The target was bacterial ribosomal protein bS20, a component of the small ribosomal subunit. The site lay across two helical stretches, one in the middle of the chain and one near the C terminus, together with a short loop and the chain's tip. The binder was a nanobody (VHH).

Target sequence: MPNTKSAGRRMRNSARKQVRNTVVRTQVKTAVKKFRAAVESSLDTSPEVLRVAISTLDKAVKKGVIKRNTADRKKSRLTIALNKATAAAAAKK

Starting nanobody: DVQLVESGGGLVQAGGSLRLSCAASGFTLIDYYMYWGRQAPGKGREWVSGIGMFVPTTAYASSVKGRFTISRDNAKNTLYLQMNNLKPEDTALYYCARFRYRRGINYDYWGQGTQVTVSS

In silico complex, binder last:
Amino acid sequence: MPNTKSAGRRMRNSARKQVRNTVVRTQVKTAVKKFRAAVESSLDTSPEVLRVAISTLDKAVKKGVIKRNTADRKKSRLTIALNKATAAAAAKK
Amino acid sequence: DVQLVESGGGLVQAGGSLRLSCAASGFTLIDYYMYWGRQAPGKGREWVSGIGMFVPTTAYASSVKGRFTISRDNAKNTLYLQMNNLKPEDTALYYCARFRYRRGINYDYWGQGTQVTVSS
Repeated sequence: MPNTKSAGRRMRNSARKQVRNTVVRTQVKTAVKKFRAAVESSLDTSPEVLRVAISTLDKAVKKGVIKRNTADRKKSRLTIALNKATAAAAAKK
Repeated sequence: DVQLVESGGGLVQAGGSLRLSCAASGFTLIDYYMYWGRQAPGKGREWVSGIGMFVPTTAYASSVKGRFTISRDNAKNTLYLQMNNLKPEDTALYYCARFRYRRGINYDYWGQGTQVTVSS
């Protein structure tokens, strides 16, 4: 069965790609979670955590794990949430 | 060294316009929430307007909404406040500030301010 060896290599390569894609998705999820915790707990880490989250989303787009439009919507939502929380804190002064 | 230098204040008649500038050095404006505040004689500080980091999400105090516009020029690292239809109650020392909050302590940095006086 010559096609069985070729199919086996393709399945192993597809499995490795799925593992890498899962790692990238987890990295995005972790970065977003850290960002949300920073907004709720400490605003002084939020600008840096937002930059990290944006970079992680951009990398995921570059690796083909998420679509650009999906990443752009997520980046916009995170930025607006931080700016809204920061505006409320600044206005109390 | 962090520095904020305000300019563009002056004497203007009611109904007039001024544009304030805030030149920033020692940091990149887009990385921080930036705001304008003011302090009238014998009164506490009042937040006037702010602009968001990265995305220029703007916010205004109700007393100035529709008359004032905050903006920034990232290439010049400069924050602006366009003030239209000025009223005598807008008379104050105007200062720009960088929002900074760290471990429950407020480290906002602000400049010396620029005086705006609106005559009747």

Every verdict on binding here rests on the scoring of predicted structures, so neither structures nor outcomes were measured. Residues are numbered sequentially along each chain, without an antibody numbering scheme. Each mutant was built from the best design so far, called the incumbent, and compared with it.

## Mutant 1: V55H+F99T

In the starting nanobody, V55 in CDR2 rested against target T79 and made a backbone hydrogen bond to target N83, while F99 in CDR3 lay on target T86, A89 and A90. The mutant underperformed in silico and could not be placed reliably on the target. Threonine may have covered too little of the helix, or histidine may have fitted poorly beside T79.

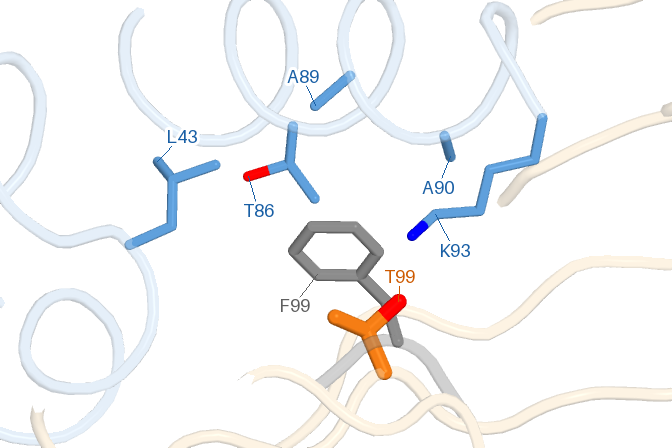
F99T overlaid on the earlier pose, with the old side chain gray, the new one orange, and target residues including T86, A89 and A90 blue. Dashes in these pictures mark polar contacts in a single prediction; the discussion ignores those that don't recur across predictions.

## Mutant 2: M53F+F99I

Binder M53 in CDR2 touched target P47 and L82 and had a backbone hydrogen bond to target N83; binder F99 covered the C-terminal helix. Adding a ring at 53 while removing one at 99 gave a design that underperformed in silico. Its binding mode was uncertain. Both positions stayed hydrophobic, which suggested that shape mattered at one or both.

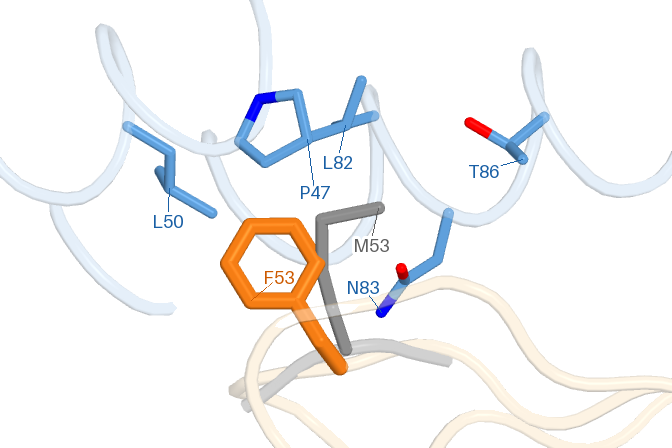
M53F overlaid on the earlier pose, near target P47, L50, L82 and N83.

## Mutant 3: F99S+R103K

Serine replaced the binder ring that lay over target T86, A89 and A90, and lysine replaced binder R103, which only grazed target D44. In silico, this pair underperformed by a wide margin, leaving no dependable model of the complex. Since lysine preserved the charge at a marginal contact, the lost ring was the likelier cause, though it was not tested alone.

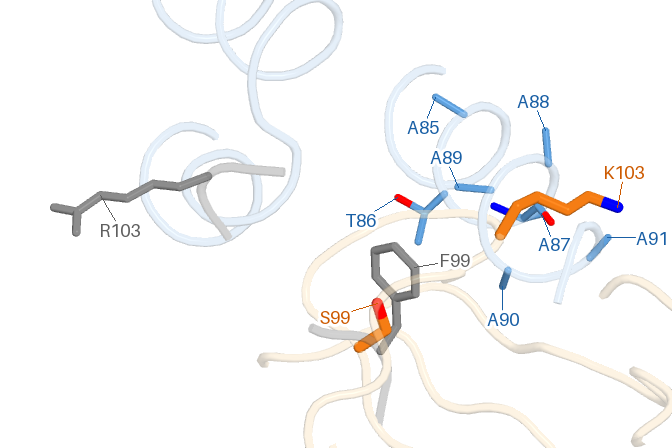
F99S+R103K overlaid on the earlier pose, with target residues A85 through A91.

## Mutant 4: A59L+F99S

Binder A59 in CDR2 had no consistent partner on the target. Its enlargement to leucine came with the same serine in place of the helix-covering F99. The mutant underperformed the incumbent in silico, and its placement was unresolved. F99S had now accompanied a decline with different companions, strengthening the suspicion that a small polar group could not stand in for the ring.

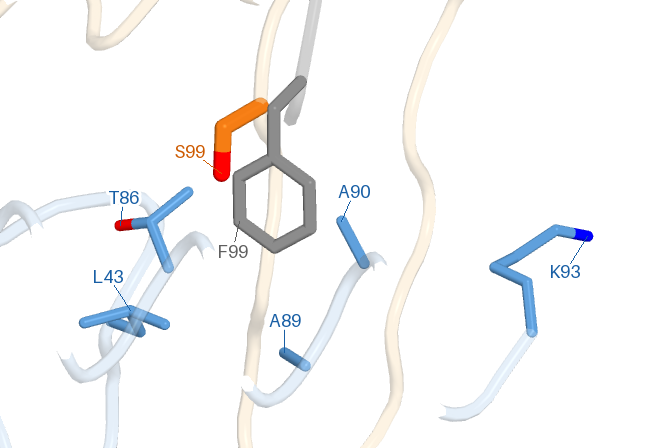
F99S beside target L43, T86, A89, A90 and K93.

## Mutant 5: F54L+F99G

Binder F54 in CDR2 leaned on target L50 and R51 in one helix, while binder F99 lay on the other. With both rings removed, the design underperformed heavily in silico. No trustworthy pose emerged. Lost nonpolar surface was a plausible reason, and glycine may also have made CDR3 more flexible.

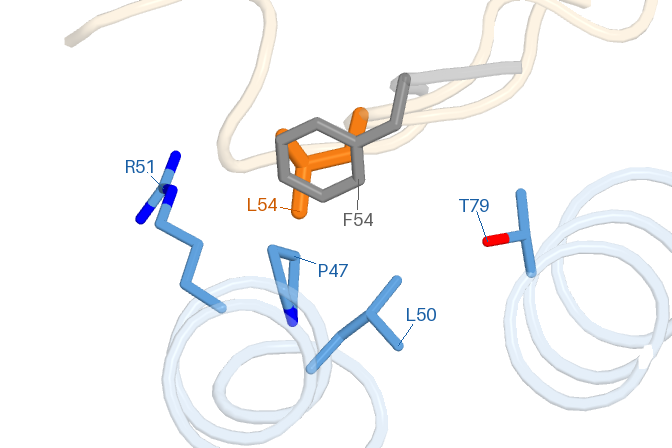
F54L beside target P47, L50, R51 and T79.

## Mutant 6: T57R+R103G

Both original residues made only glancing contacts: binder T57 in CDR2 with target I80 and N83, and binder R103 with target D44. This mutant underperformed in silico and had no well-defined docking position. The new arginine may have been repelled by target K84, or glycine may have loosened CDR3, but the contacts did not settle the question.

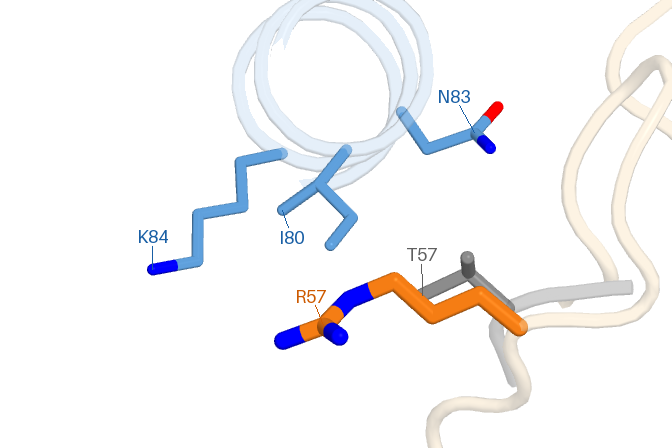
T57R beside target I80, N83 and K84.

## Mutant 7: M53L+F99W

Branched leucine replaced binder M53, which reached target P47 and L82, and a larger aromatic replaced binder F99 over target T86, A89 and A90. The result underperformed in silico, with a pose too uncertain to interpret. Tryptophan may have been too bulky, or leucine less adaptable than the unbranched methionine.

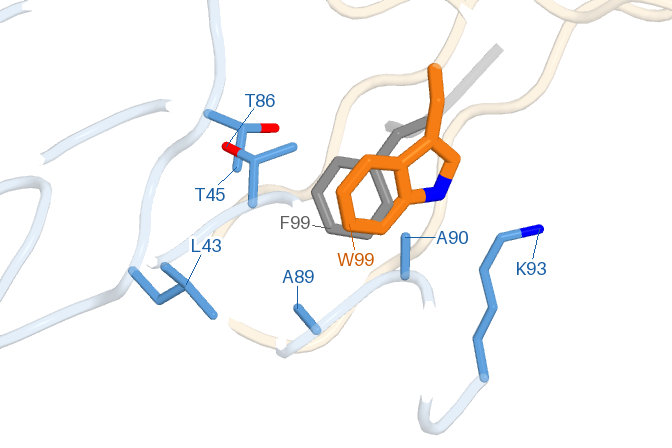
F99W among target residues including T45, T86, A89 and A90.

## Mutant 8: Y33V+F99I

Binder Y33 in CDR1 sat against target T86 and A87, adjoining the patch under binder F99. Exchanging both aromatics for beta-branched residues produced a mutant that underperformed in silico, so the starting design remained the incumbent. The new contacts could not be assigned. Alanines leave a helix face shallow, and broad rings probably covered it better than short branches did.

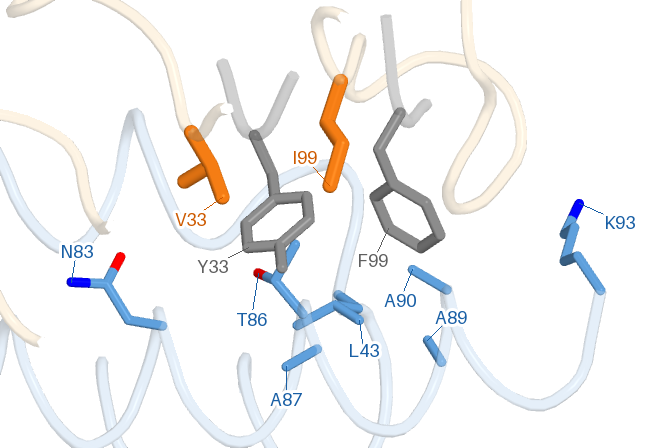
Y33V+F99I near target T86, A87, A89 and A90.

## Mutant 9: T57Y+R100L

Binder T57 only brushed target I80 and N83, and binder R100 in CDR3 had no lasting target contact. This mutant outperformed the starting design in silico and became the incumbent, carrying both substitutions forward.

Y57 lay against target N83 and K84, and L100 met target S46. Nearby, binder Y101 gained hydrogen bonding to target T45, including a link between their backbones, and binder R102 settled against S46, although binder N106 lost its packing against target K93. Tyrosine probably reached surface that threonine could not, while leucine may have helped CDR3 seat against the target loop. Neither substitution could be credited alone.

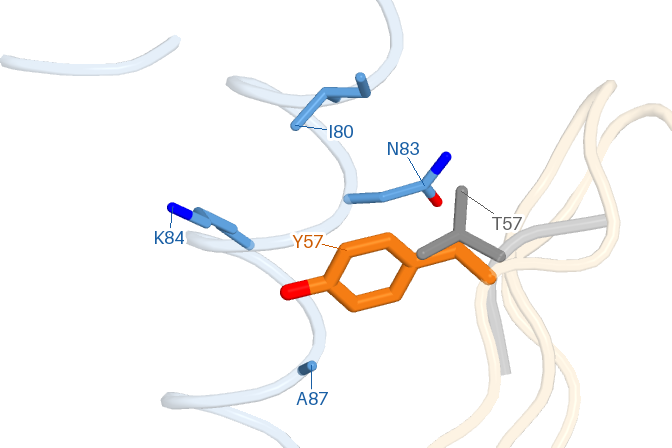
T57Y beside target I80, N83, K84 and A87.

## Mutant 10: G52D+R102S

In the new incumbent, G52 in CDR2 lay just within reach of target N83, and binder R102 rested on target S46. The mutant underperformed sharply in silico, and no convincing complex was predicted. Aspartate may have forced bulk and charge into a space suited to glycine, though shortening R102 could also have contributed.

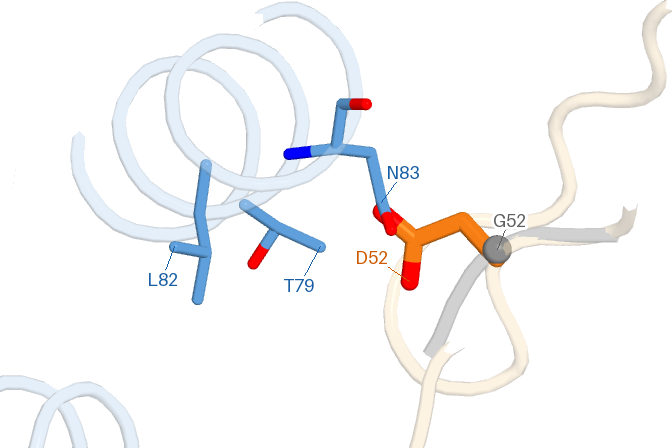
G52D overlaid on the earlier pose, near target T79, L82 and N83.

## Mutant 11: Y32G+Y33F

These neighboring CDR1 tyrosines faced different helices: Y32 touched target P47, and Y33 touched target T86, A87 and A90. In silico, the double substitution underperformed by a large margin, without a reliable pose. Removing the whole side chain at 32 may have cost packing and loop support, but a role for the Y33 hydroxyl could not be excluded.

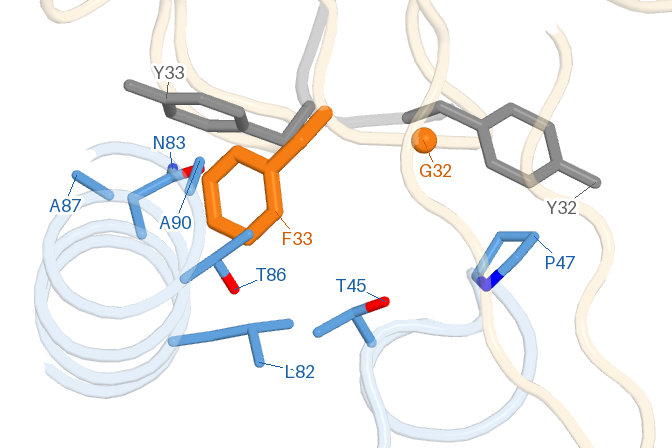
Y32G+Y33F overlaid on the earlier pose, near target P47, T86, A87 and A90.

## Mutant 12: M53Q+V55I

At this stage, binder M53 contacted target L82 and T86 and kept its backbone hydrogen bond to target N83, while binder V55 touched target T79. The mutant outperformed the incumbent in silico and replaced it, so both substitutions joined T57Y+R100L.

Q53 retained the L82 contact and the bond to N83 but no longer lay against T86; I55 stayed on T79. These contacts did not explain the gain. Glutamine may have offered methionine's unbranched reach with a tip better suited to partial exposure, or isoleucine's extra carbon may have fitted more snugly.

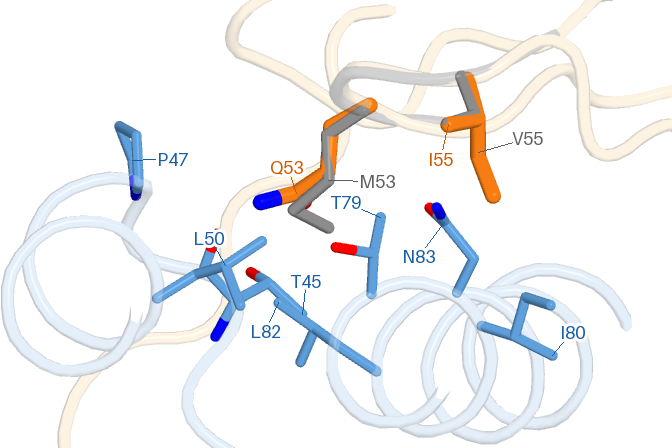
M53Q+V55I among target residues including P47, T79, L82 and N83.

## Mutant 13: F54W+D108Q

Binder F54 now nestled against target P47 and L50, and binder D108 in CDR3 formed a salt bridge with target K93. Enlarging the ring and neutralizing the acid made the design underperform severely in silico.

W54 lay against target R51 instead, and Q108 scarcely reached K93. Binder D31 and Y32 lost their packing against target P47, as did binder W47 against target A90, although binder R103 gained a backbone hydrogen bond to target D44. The larger ring may have shifted the interface, with the missing charge pair a second possible cost.

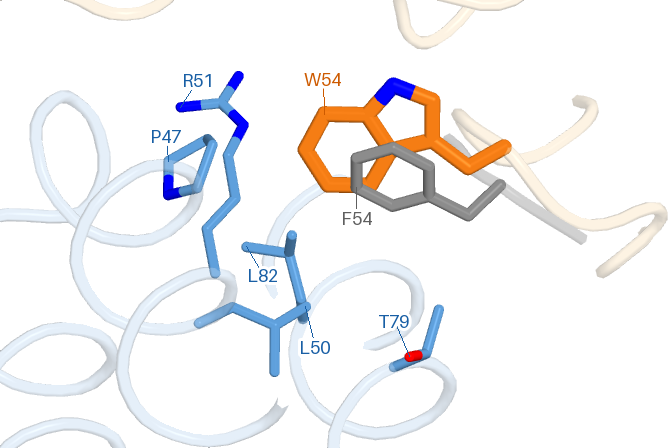
F54W beside target P47, L50, R51, T79 and L82.

## Mutant 14: Q53A+R102S

Binder Q53 touched target L82 and bonded through its backbone to target N83. Binder R102 lay along target D44 and S46, forming a salt bridge with D44. With both side chains shortened, the mutant underperformed in silico.

A53 kept the backbone bond but lost L82. S102 made a hydrogen bond to D44 in place of the packing and salt bridge. The surviving hydrogen bonds apparently did not make up for the lost reach and charge.

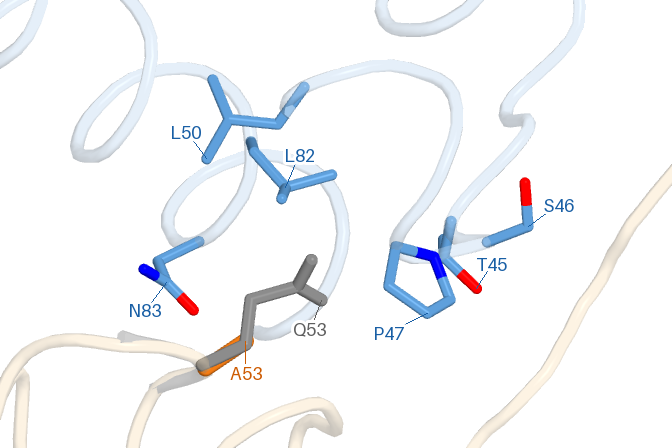
Q53A among target residues including P47, L82 and N83.

## Mutant 15: F54L+D108H

Leucine replaced the binder ring on target P47 and L50, and histidine replaced the binder acid paired with target K93. This combination greatly underperformed the incumbent in silico, and its orientation on the target was uncertain. Leucine may have filled the nonpolar patch less well, and histidine could not supply a negative charge; their effects were not separated.

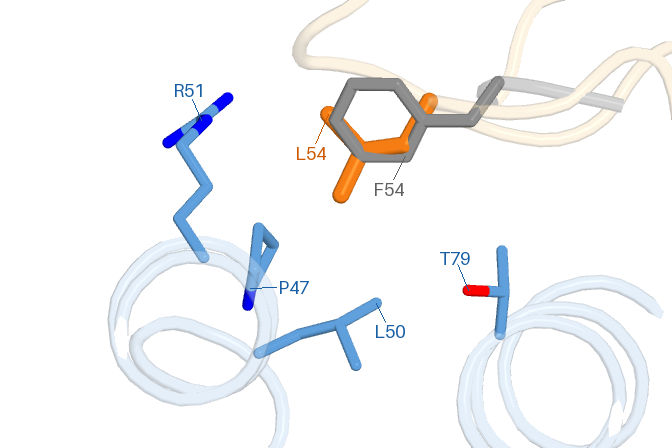
F54L with target P47, L50, R51 and T79.

## Mutant 16: Y57L+L100Y

Binder Y57 spanned target N83 and K84, while binder L100 touched target S46. When the two positions traded residue types, the design underperformed in silico.

L57 kept only N83, whereas Y100 reached target T45 as well as S46. Binder Q53 gained a hydrogen bond to target T86 and binder F54 reached target L82, but binder W47 lost target A90. Added contacts thus did not guarantee a better prediction. The losses at K84 and A90 may have mattered more.

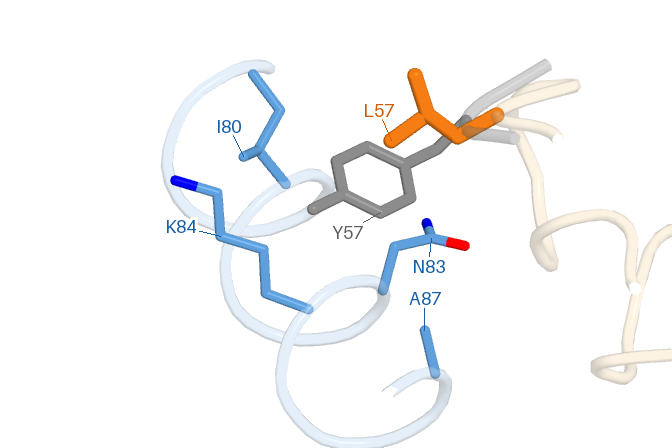
Y57L beside target I80, N83, K84 and A87.

## Mutant 17: I55V+F99W

Binder I55, on target T79, reverted to valine. Tryptophan replaced binder F99, which by now contacted target T45, T86, A89, A90 and K93. In silico the mutant underperformed by a wide margin and yielded no credible pose. Valine had been compatible with a defined pose in earlier incumbents, so crowding by tryptophan seemed the likelier cause.

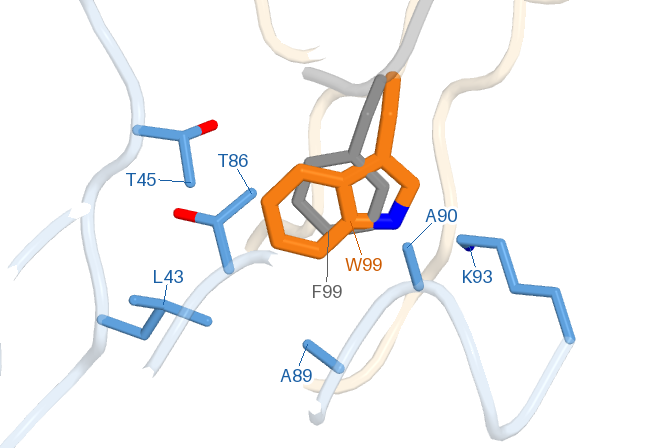
F99W overlaid on the earlier pose, near target T45, T86, A89, A90 and K93.

## What the predictions favored

The best design overall was mutant 12, which carried M53Q+V55I+T57Y+R100L. It far outperformed the starting nanobody in silico, and its interface was predicted with moderate confidence.

Final nanobody: DVQLVESGGGLVQAGGSLRLSCAASGFTLIDYYMYWGRQAPGKGREWVSGIGQFIPYTAYASSVKGRFTISRDNAKNTLYLQMNNLKPEDTALYYCARFLYRRGINYDYWGQGTQVTVSS

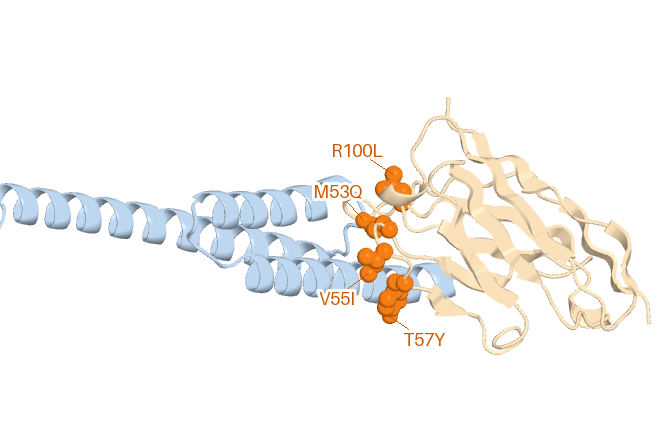
The whole final complex, with the target pale blue, the binder pale orange, and side chains that differ from the start as orange spheres.

Along the target's C-terminal helix, the predictions favored aromatic cover. Binder Y33, framework W47 and F99 lay over the small side chains from target T86 to A91, and binder Y57 extended the cover to target N83 and K84. On the other helix, binder Y32 and F54 met target P47, with F54 also reaching target L50. In CDR2, the favored combination included a long, unbranched glutamine at 53 against target L82 and isoleucine at 55 against target T79.

At the target loop, the preferred binder had leucine at 100 beside target S46 and the Y101 backbone bonded to target T45. Complementary charges completed the modelled interface: binder D31 with target R51, binder R102 with target D44, and binder D108 with target K93.

Because substitutions always came in pairs, the warnings for individual binder positions remained inferences. The most consistent concerned F99, since every mutant that replaced it, with a smaller or a larger residue, underperformed in silico. The predictions also disfavored designs that replaced F54, altered the CDR1 tyrosines, put a charge at 52 or 57, or removed the charge at 102 or 108. They favored rings sized to the shallow helical surfaces, a CDR3 backbone held against the target loop, and opposite charges paired around the edge.